Redesigning a minibinder against a Desulfurococcaceae nucleotidyltransferase domain

The surface this binder covers, on a nucleotidyltransferase domain-containing protein from Desulfurococcaceae, runs from a helix with exposed aromatic and leucine side chains, across the acidic edge of a sheet, to a short helix bearing a pair of tryptophans. The 92-residue minibinder lays its third and fourth helices over it. Structures and outcomes here are all computed, so every statement about binding rests on a prediction of the interface, not on a measurement.

Target sequence: MLSRNFGKWLSRKLYVLKNWYNIASDVASILKKTIPNIEVYVFGSVIENKVSGASDVDILVVIPEDYDEFKTYLVLSKTLEDELGSTAYIIDLHVIHKSRLTMPPYKWWLKKSRRIL

Starting design: DRELEREIREVRDELENSDAADLLEAARELKDEEARVSIIHEYEQAGRHLDGLLKMVQNGEDVDPDLIRFALRKIRKKIPKIVARVLAAIAQ

Folding the sequences together gives this model.
Amino acid sequence: MLSRNFGKWLSRKLYVLKNWYNIASDVASILKKTIPNIEVYVFGSVIENKVSGASDVDILVVIPEDYDEFKTYLVLSKTLEDELGSTAYIIDLHVIHKSRLTMPPYKWWLKKSRRIL
Amino acid sequence: DRELEREIREVRDELENSDAADLLEAARELKDEEARVSIIHEYEQAGRHLDGLLKMVQNGEDVDPDLIRFALRKIRKKIPKIVARVLAAIAQ
């Protein structure tokens, strides 16, 4: 028998994965308040209909060149946790400068993505 | 400070001794270039994030410990994801 807490978590995860577009839209809204002039894309298993128990909502965030990729990744990740609570653990952020979009693996991810912002 | 360094090193050890690390050789043999490069990238990125966190703490940067611990939890969760991606790619 599943514990009540595990069942609630599983239900939340299934909801997020099923409703990835609305969730990604909420994420984009939160992130743009923190960093100006970002682009946001969703890619990965939710786009490709390959969702499994290990799946996340993969979100690609393109940030201005004057922001450090790693430090911005940390700030945005914490912002999502503060705003979304445990849902933030189902979101997998990838924070990059625009120049990486022409390079593997990002160029391949972008081709199979949906732009949110 | 010392405790945060220990926590970061523990997650690094966990990553390096994980099933994801063991499966990396199988990932390198995947015929599908996109899957191969993407999986290896995810593993190596986790390593780069851990190195970045460790350097921030060692350099005495004023970083919120809760932010560090959140990042470490995210890295831990990548391990089963990488395993699942390798296994799915092999089955293909």

Each round makes one substitution in the parent, the best design so far, and is compared with that parent.

Round 1. E61->M, in the loop between the binder's third and fourth helices, leaves predicted binding about the same. The glutamate forms a salt bridge with target K71, which the methionine only grazes. Binder M56 also loses its packing against that lysine, and binder K77 comes away from target Y89. The ion pair appears dispensable, as exposed ones often are when water competes for both charges.

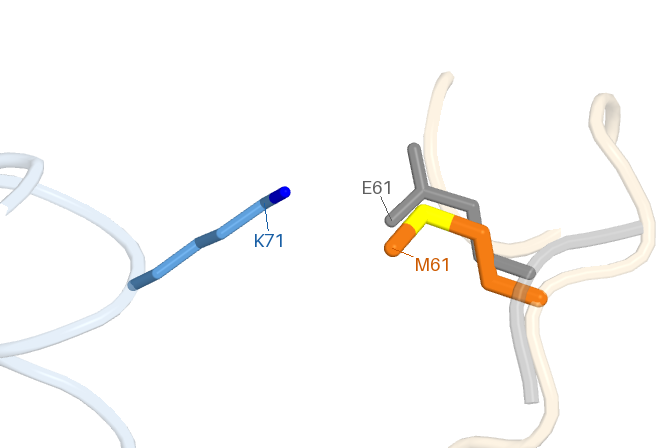
E61->M beside target K71, with the old side chain in gray, the new one in orange and target residues in blue. In every panel, a dashed line is a polar contact in that particular model; the text goes by what most predictions agree on, which may be fewer bonds.

Round 2. With E33->K in helix 3, the design ranks level with the parent. Glutamate and lysine both rest against target W108. Each has a run of methylene groups that can lie on an indole ring, and the sign of the charge at the tip seems to matter little.

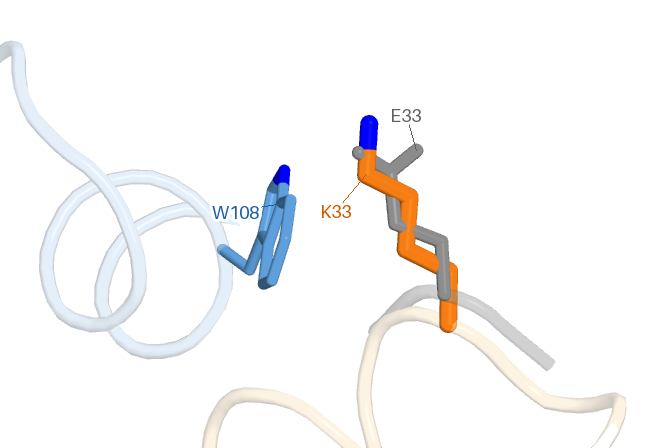
E33->K next to target W108.

Round 3. H49->M, further along helix 3, makes no appreciable difference to predicted affinity. The histidine packs against target F70 and Y73, and the flexible, nonpolar methionine does the same. The hydrogen bond from binder R73 to target Y89 disappears without evident cost.

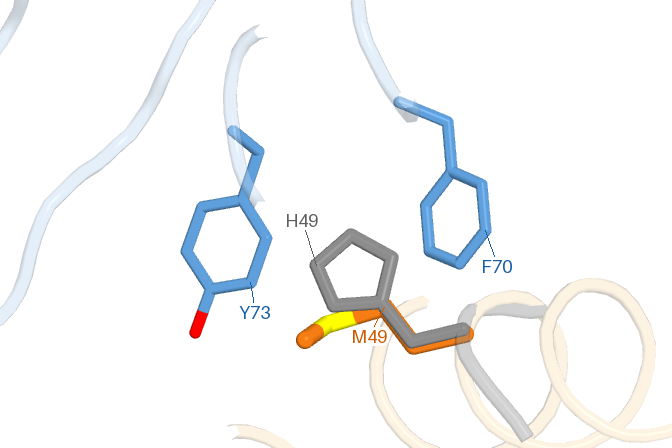
H49->M against target F70 and Y73.

Round 4. The design carrying E33->S ranks about where the parent does. The short serine hardly reaches target W108, on which the glutamate packs. Elsewhere, binder M56 leaves target K71, and binder K81 loses its salt bridge with target D56. Since shortening the side chain is as harmless as reversing its charge, position 33 probably contributes little.

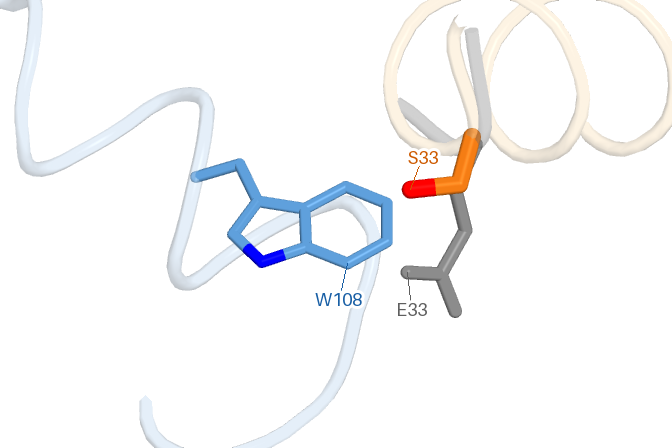
E33->S near target W108.

Round 5. Predicted binding holds steady after L67->F in helix 4. The leucine sits against L74 and K78 of the target, while the phenylalanine keeps the lysine and exchanges L74 for V75. One hydrophobic contact replaces another, apparently an even trade.

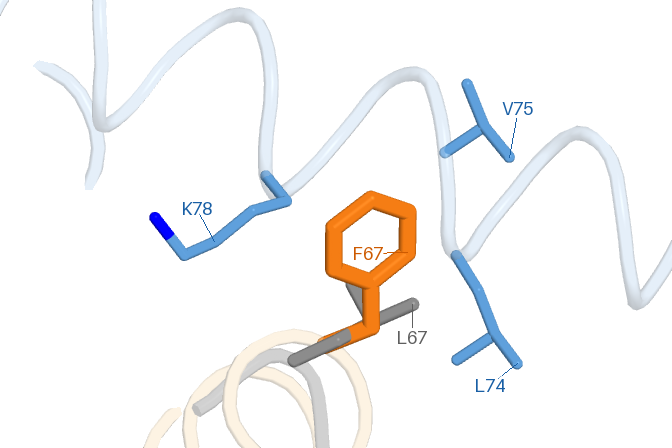
L67->F with target L74, V75 and K78.

Round 6. K78->Q, in the binder's helix 4, leaves the ranking essentially unchanged. The lysine makes a salt bridge with D92 on the target's sheet, and the neutral glutamine scarcely meets that aspartate. This ion pair, too, looks expendable. With no substitution yet carried forward, the starting design is still the parent.

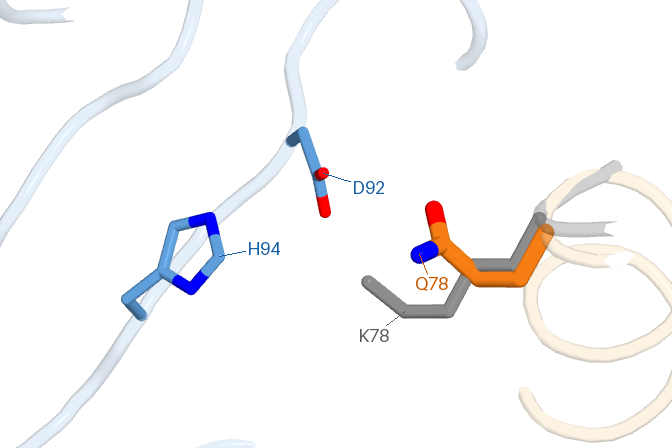
Binder K78->Q near target D92 and H94.

Round 7. L67->H is predicted to bind more tightly, and this design becomes the parent. Where the leucine touches target L74 and K78, the histidine packs on V75 and K78. Phenylalanine makes the same switch without benefit, so the contacts alone do not explain the gain. Possibly a smaller, more polar ring suits a spot bordered by both a valine and a charged lysine.

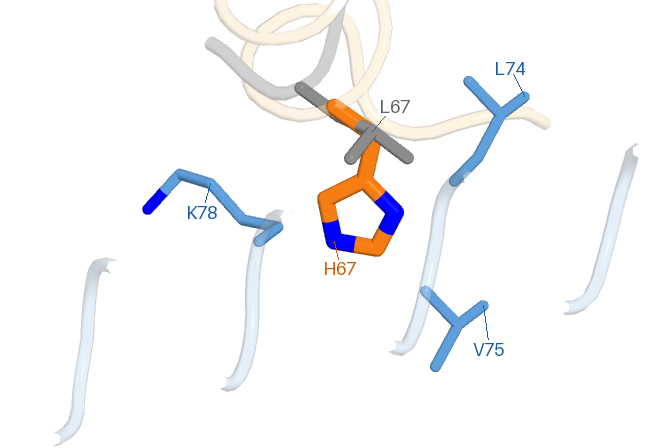
L67->H with target L74, V75 and K78.

Round 8. V86->T, late in helix 4, ranks alongside the new parent. Neither residue makes a lasting contact with the target. Threonine has nearly the shape of valine, with a hydroxyl in place of a methyl, so the interface has little to respond to.

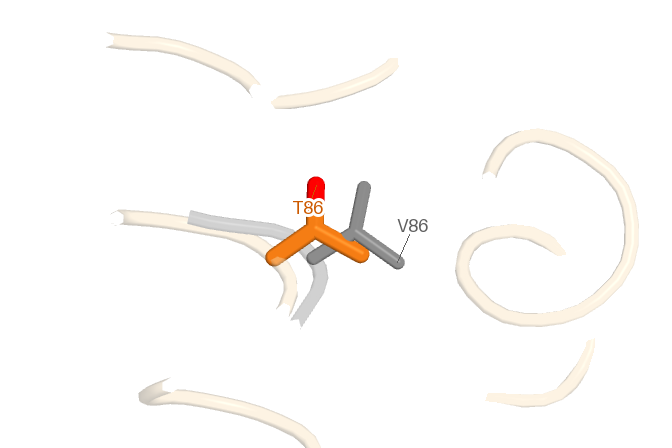
V86->T, with no target residue close enough to be drawn.

Round 9. Predicted affinity stays much the same with L53->Y in helix 3. The leucine packs against F70 and L74 of the target, and the tyrosine retains only L74. Meanwhile binder H67 and I68 settle against L74, and binder E42 against target W109. The site evidently has room for a large, mostly nonpolar ring, and the added packing may offset what is lost.

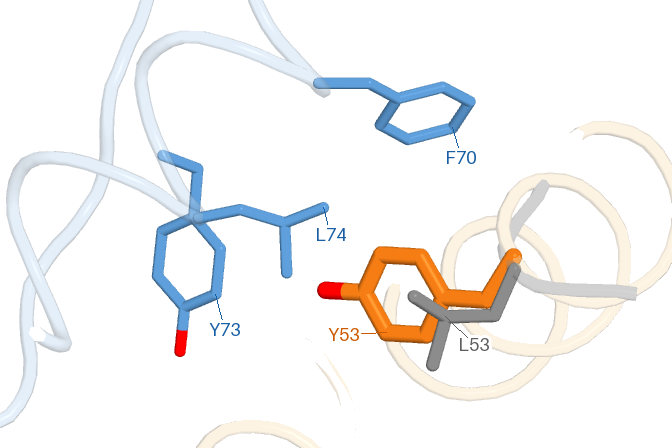
L53->Y beside target F70, Y73 and L74.

Round 10. H41->K, in the middle of helix 3, ranks far lower than the parent. The histidine packs on target P105 and Y106 and makes a hydrogen bond to the tyrosine. The lysine still touches both residues, but it loses the hydrogen bond and brings its positive charge close to target R100. Repulsion, the missing bond and the loss of a flat ring could all contribute, and this substitution cannot separate them.

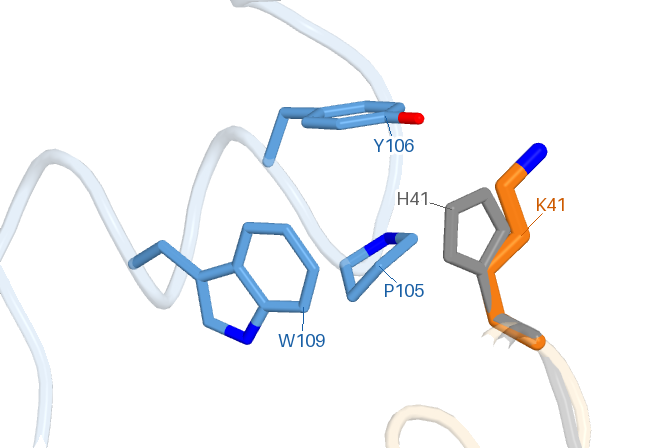
H41->K with target P105, Y106 and W109.

Round 11. E33->Y brings no real change in predicted binding. The tyrosine lies against target W108, as the glutamate does. Pairing two aromatic rings earns nothing here, and acidic, basic, small and aromatic side chains all prove roughly equivalent at this position.

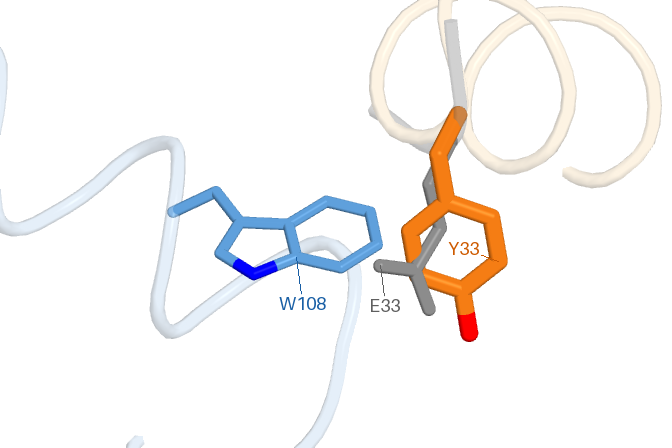
E33->Y next to target W108.

Round 12. With E34->W, one residue along, predicted binding is weaker. The glutamate packs on target W108 and forms a salt bridge with target K112. The tryptophan spreads over W108, W109 and K112, and binder Q45 gains a hydrogen bond to target Y106, but the salt bridge is gone. The likeliest reading is that charge pairing is worth more here than broader packing, although the bulk of the indole may also be awkward.

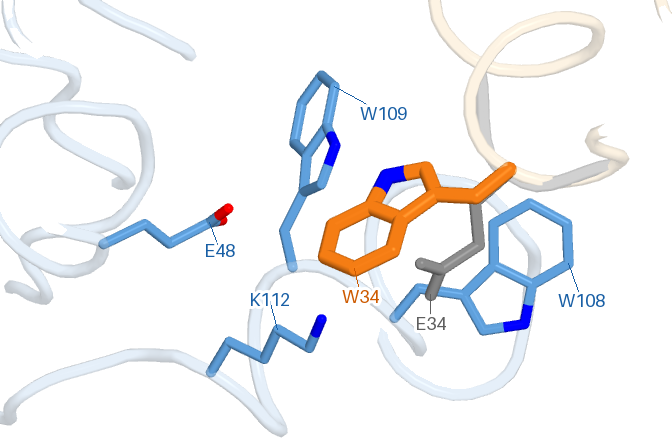
E34->W among target E48, W108, W109 and K112.

Round 13. The H49->L design ranks on a par with the parent. Leucine takes over the histidine's packing on target F70 and Y73, and binder E42 picks up contact with target W109. As with methionine, a nonpolar side chain seems sufficient, which suggests that the imidazole nitrogens are not needed.

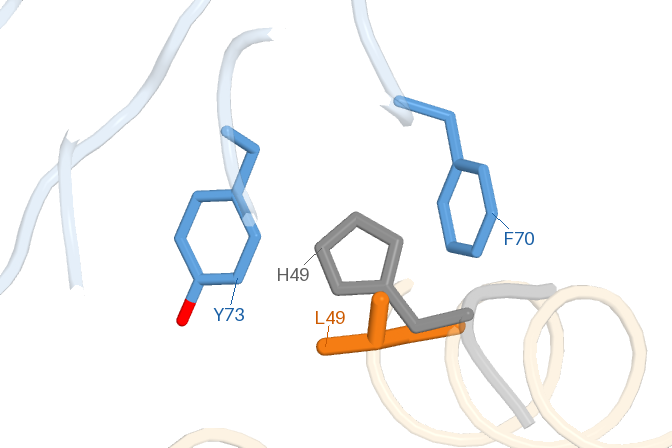
H49->L against target F70 and Y73.

Round 14. Predicted affinity is effectively unchanged by I75->V in the binder's helix 4. Neither side chain holds a steady contact with the target, so removing a methyl group has no direct effect on the interface. Binder E42 again meets target W109, while binder H67 slips off target V75.

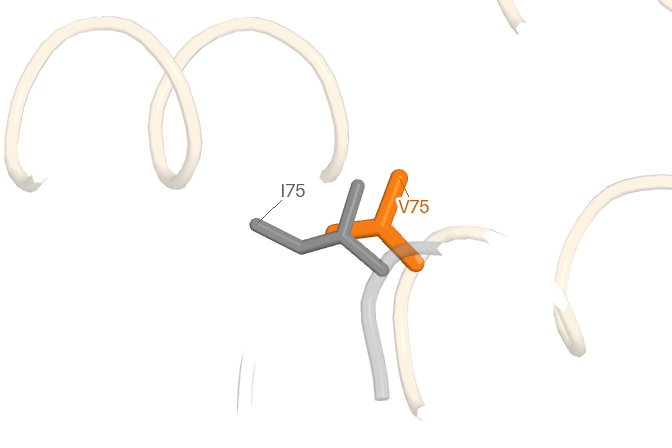
Binder I75->V, with no target residue near enough to be shown.

Round 15. K74->R, also in helix 4, is predicted to bind about as tightly as the parent. The lysine donates hydrogen bonds to the backbone of target A88 and I91, and the arginine preserves them while adding packing on target S77. Binder F70 loses target S77 and Y89, and binder H67 loses target V75, whereas binder E42 and K81 gain packing on target W109 and D56, respectively. Either long, positively charged donor appears able to serve the backbone carbonyls.

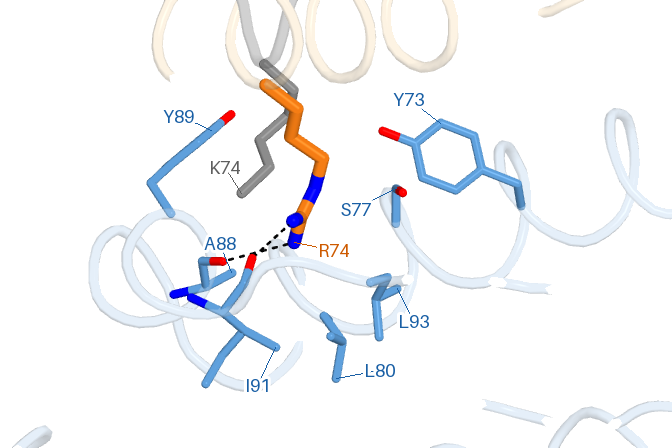
K74->R with target Y73, S77, A88, Y89, I91 and their neighbors.

Round 16. H49->Y does not noticeably move the ranking. The tyrosine packs on target F70 and Y73, just as the histidine does. Binder E42 gains contact with target W109, while binder H67 leaves target V75 and binder K81 gives up its salt bridge with target D56. Histidine, methionine, leucine and tyrosine all cover this aromatic pair, and none stands out.

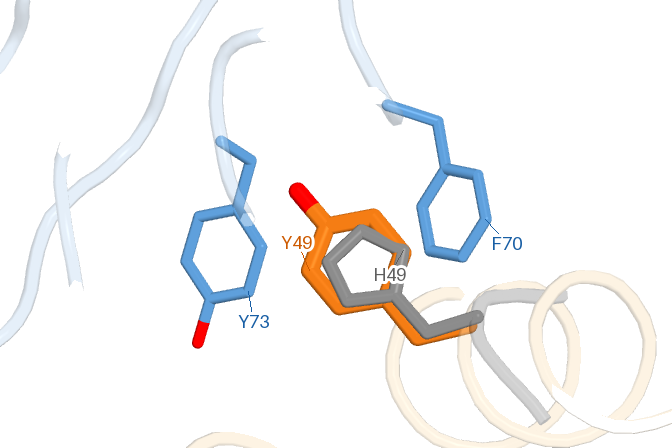
H49->Y against target F70 and Y73.

Round 17. Predicted affinity falls sharply with L53->K. The leucine packs on target F70 and L74, but the lysine merely brushes those residues and Y73. The neighboring contacts go too: binder M56 loses target F70 and K71, and binder E61 loses its salt bridge with K71. Binder K74 does gain packing on target Y89. Because tyrosine is tolerated at position 53, the trouble is probably a charge placed on a hydrophobic patch, which loosens this whole end of the interface.

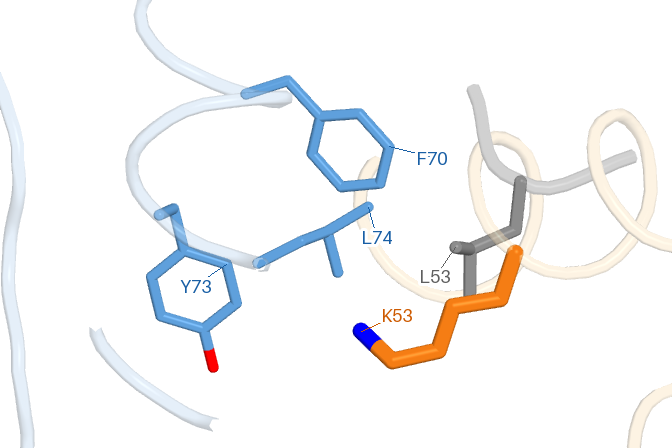
L53->K beside target F70, Y73 and L74.

Round 18. E42->R, in helix 3, ranks higher than the parent and is carried forward. The glutamate sits close to the like charge of target D92. The arginine instead forms salt bridges with target D58 and D92 and packs on target W109. Binder K81, which pairs with those aspartates in the parent, gives them up and gains packing on target D56. The benefit plausibly comes from turning repulsion into attraction, since W109 contact also appears in several rounds without any improvement.

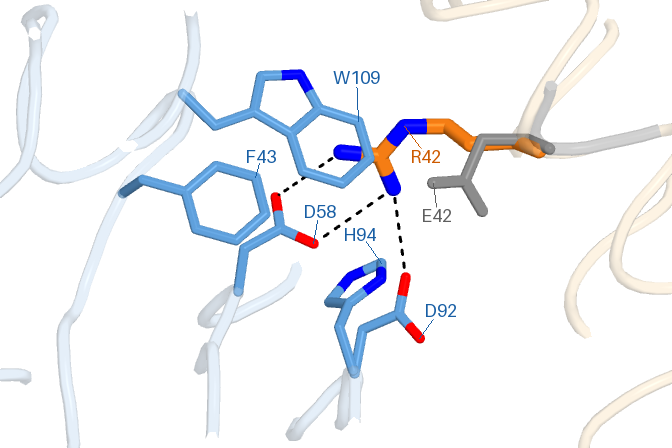
E42->R with target F43, D58, D92, H94 and W109.

The best design overall combines L67->H and E42->R. It ranks higher than the starting design, and its interface is predicted with confidence.

Final design: DRELEREIREVRDELENSDAADLLEAARELKDEEARVSIIHRYEQAGRHLDGLLKMVQNGEDVDPDHIRFALRKIRKKIPKIVARVLAAIAQ

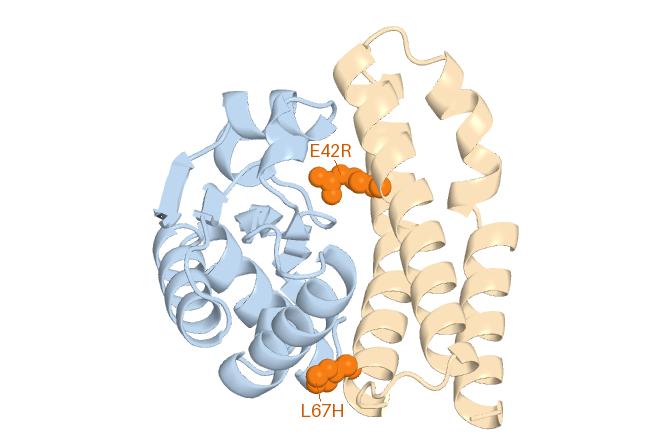
The final complex, with the target in pale blue, the binder in pale orange and the side chains that differ from the start as orange spheres.

What this target wants, as far as the predictions go, is charge matched to each part of its surface and hydrophobic cover where it is nonpolar. They favor arginine over glutamate at binder position 42, facing the acidic cluster of target D56, D58 and D92, which binder K78, K81 and R85 also engage. They favor keeping histidine at 41, against target P105 and Y106, and glutamate at 34, opposite target K112. Position 53 calls for a largely nonpolar residue, leucine or tyrosine, over the patch around target L74, and at 67 histidine is preferred to leucine or phenylalanine. Lysine and arginine serve equally at binder position 74, and positions 33, 49, 61, 75, 78 and 86 tolerate the changes tried. The predictions argue against lysine at 41 or 53, against an acid facing the target's aspartates, and against trading the salt bridge at 34 for a bulky tryptophan.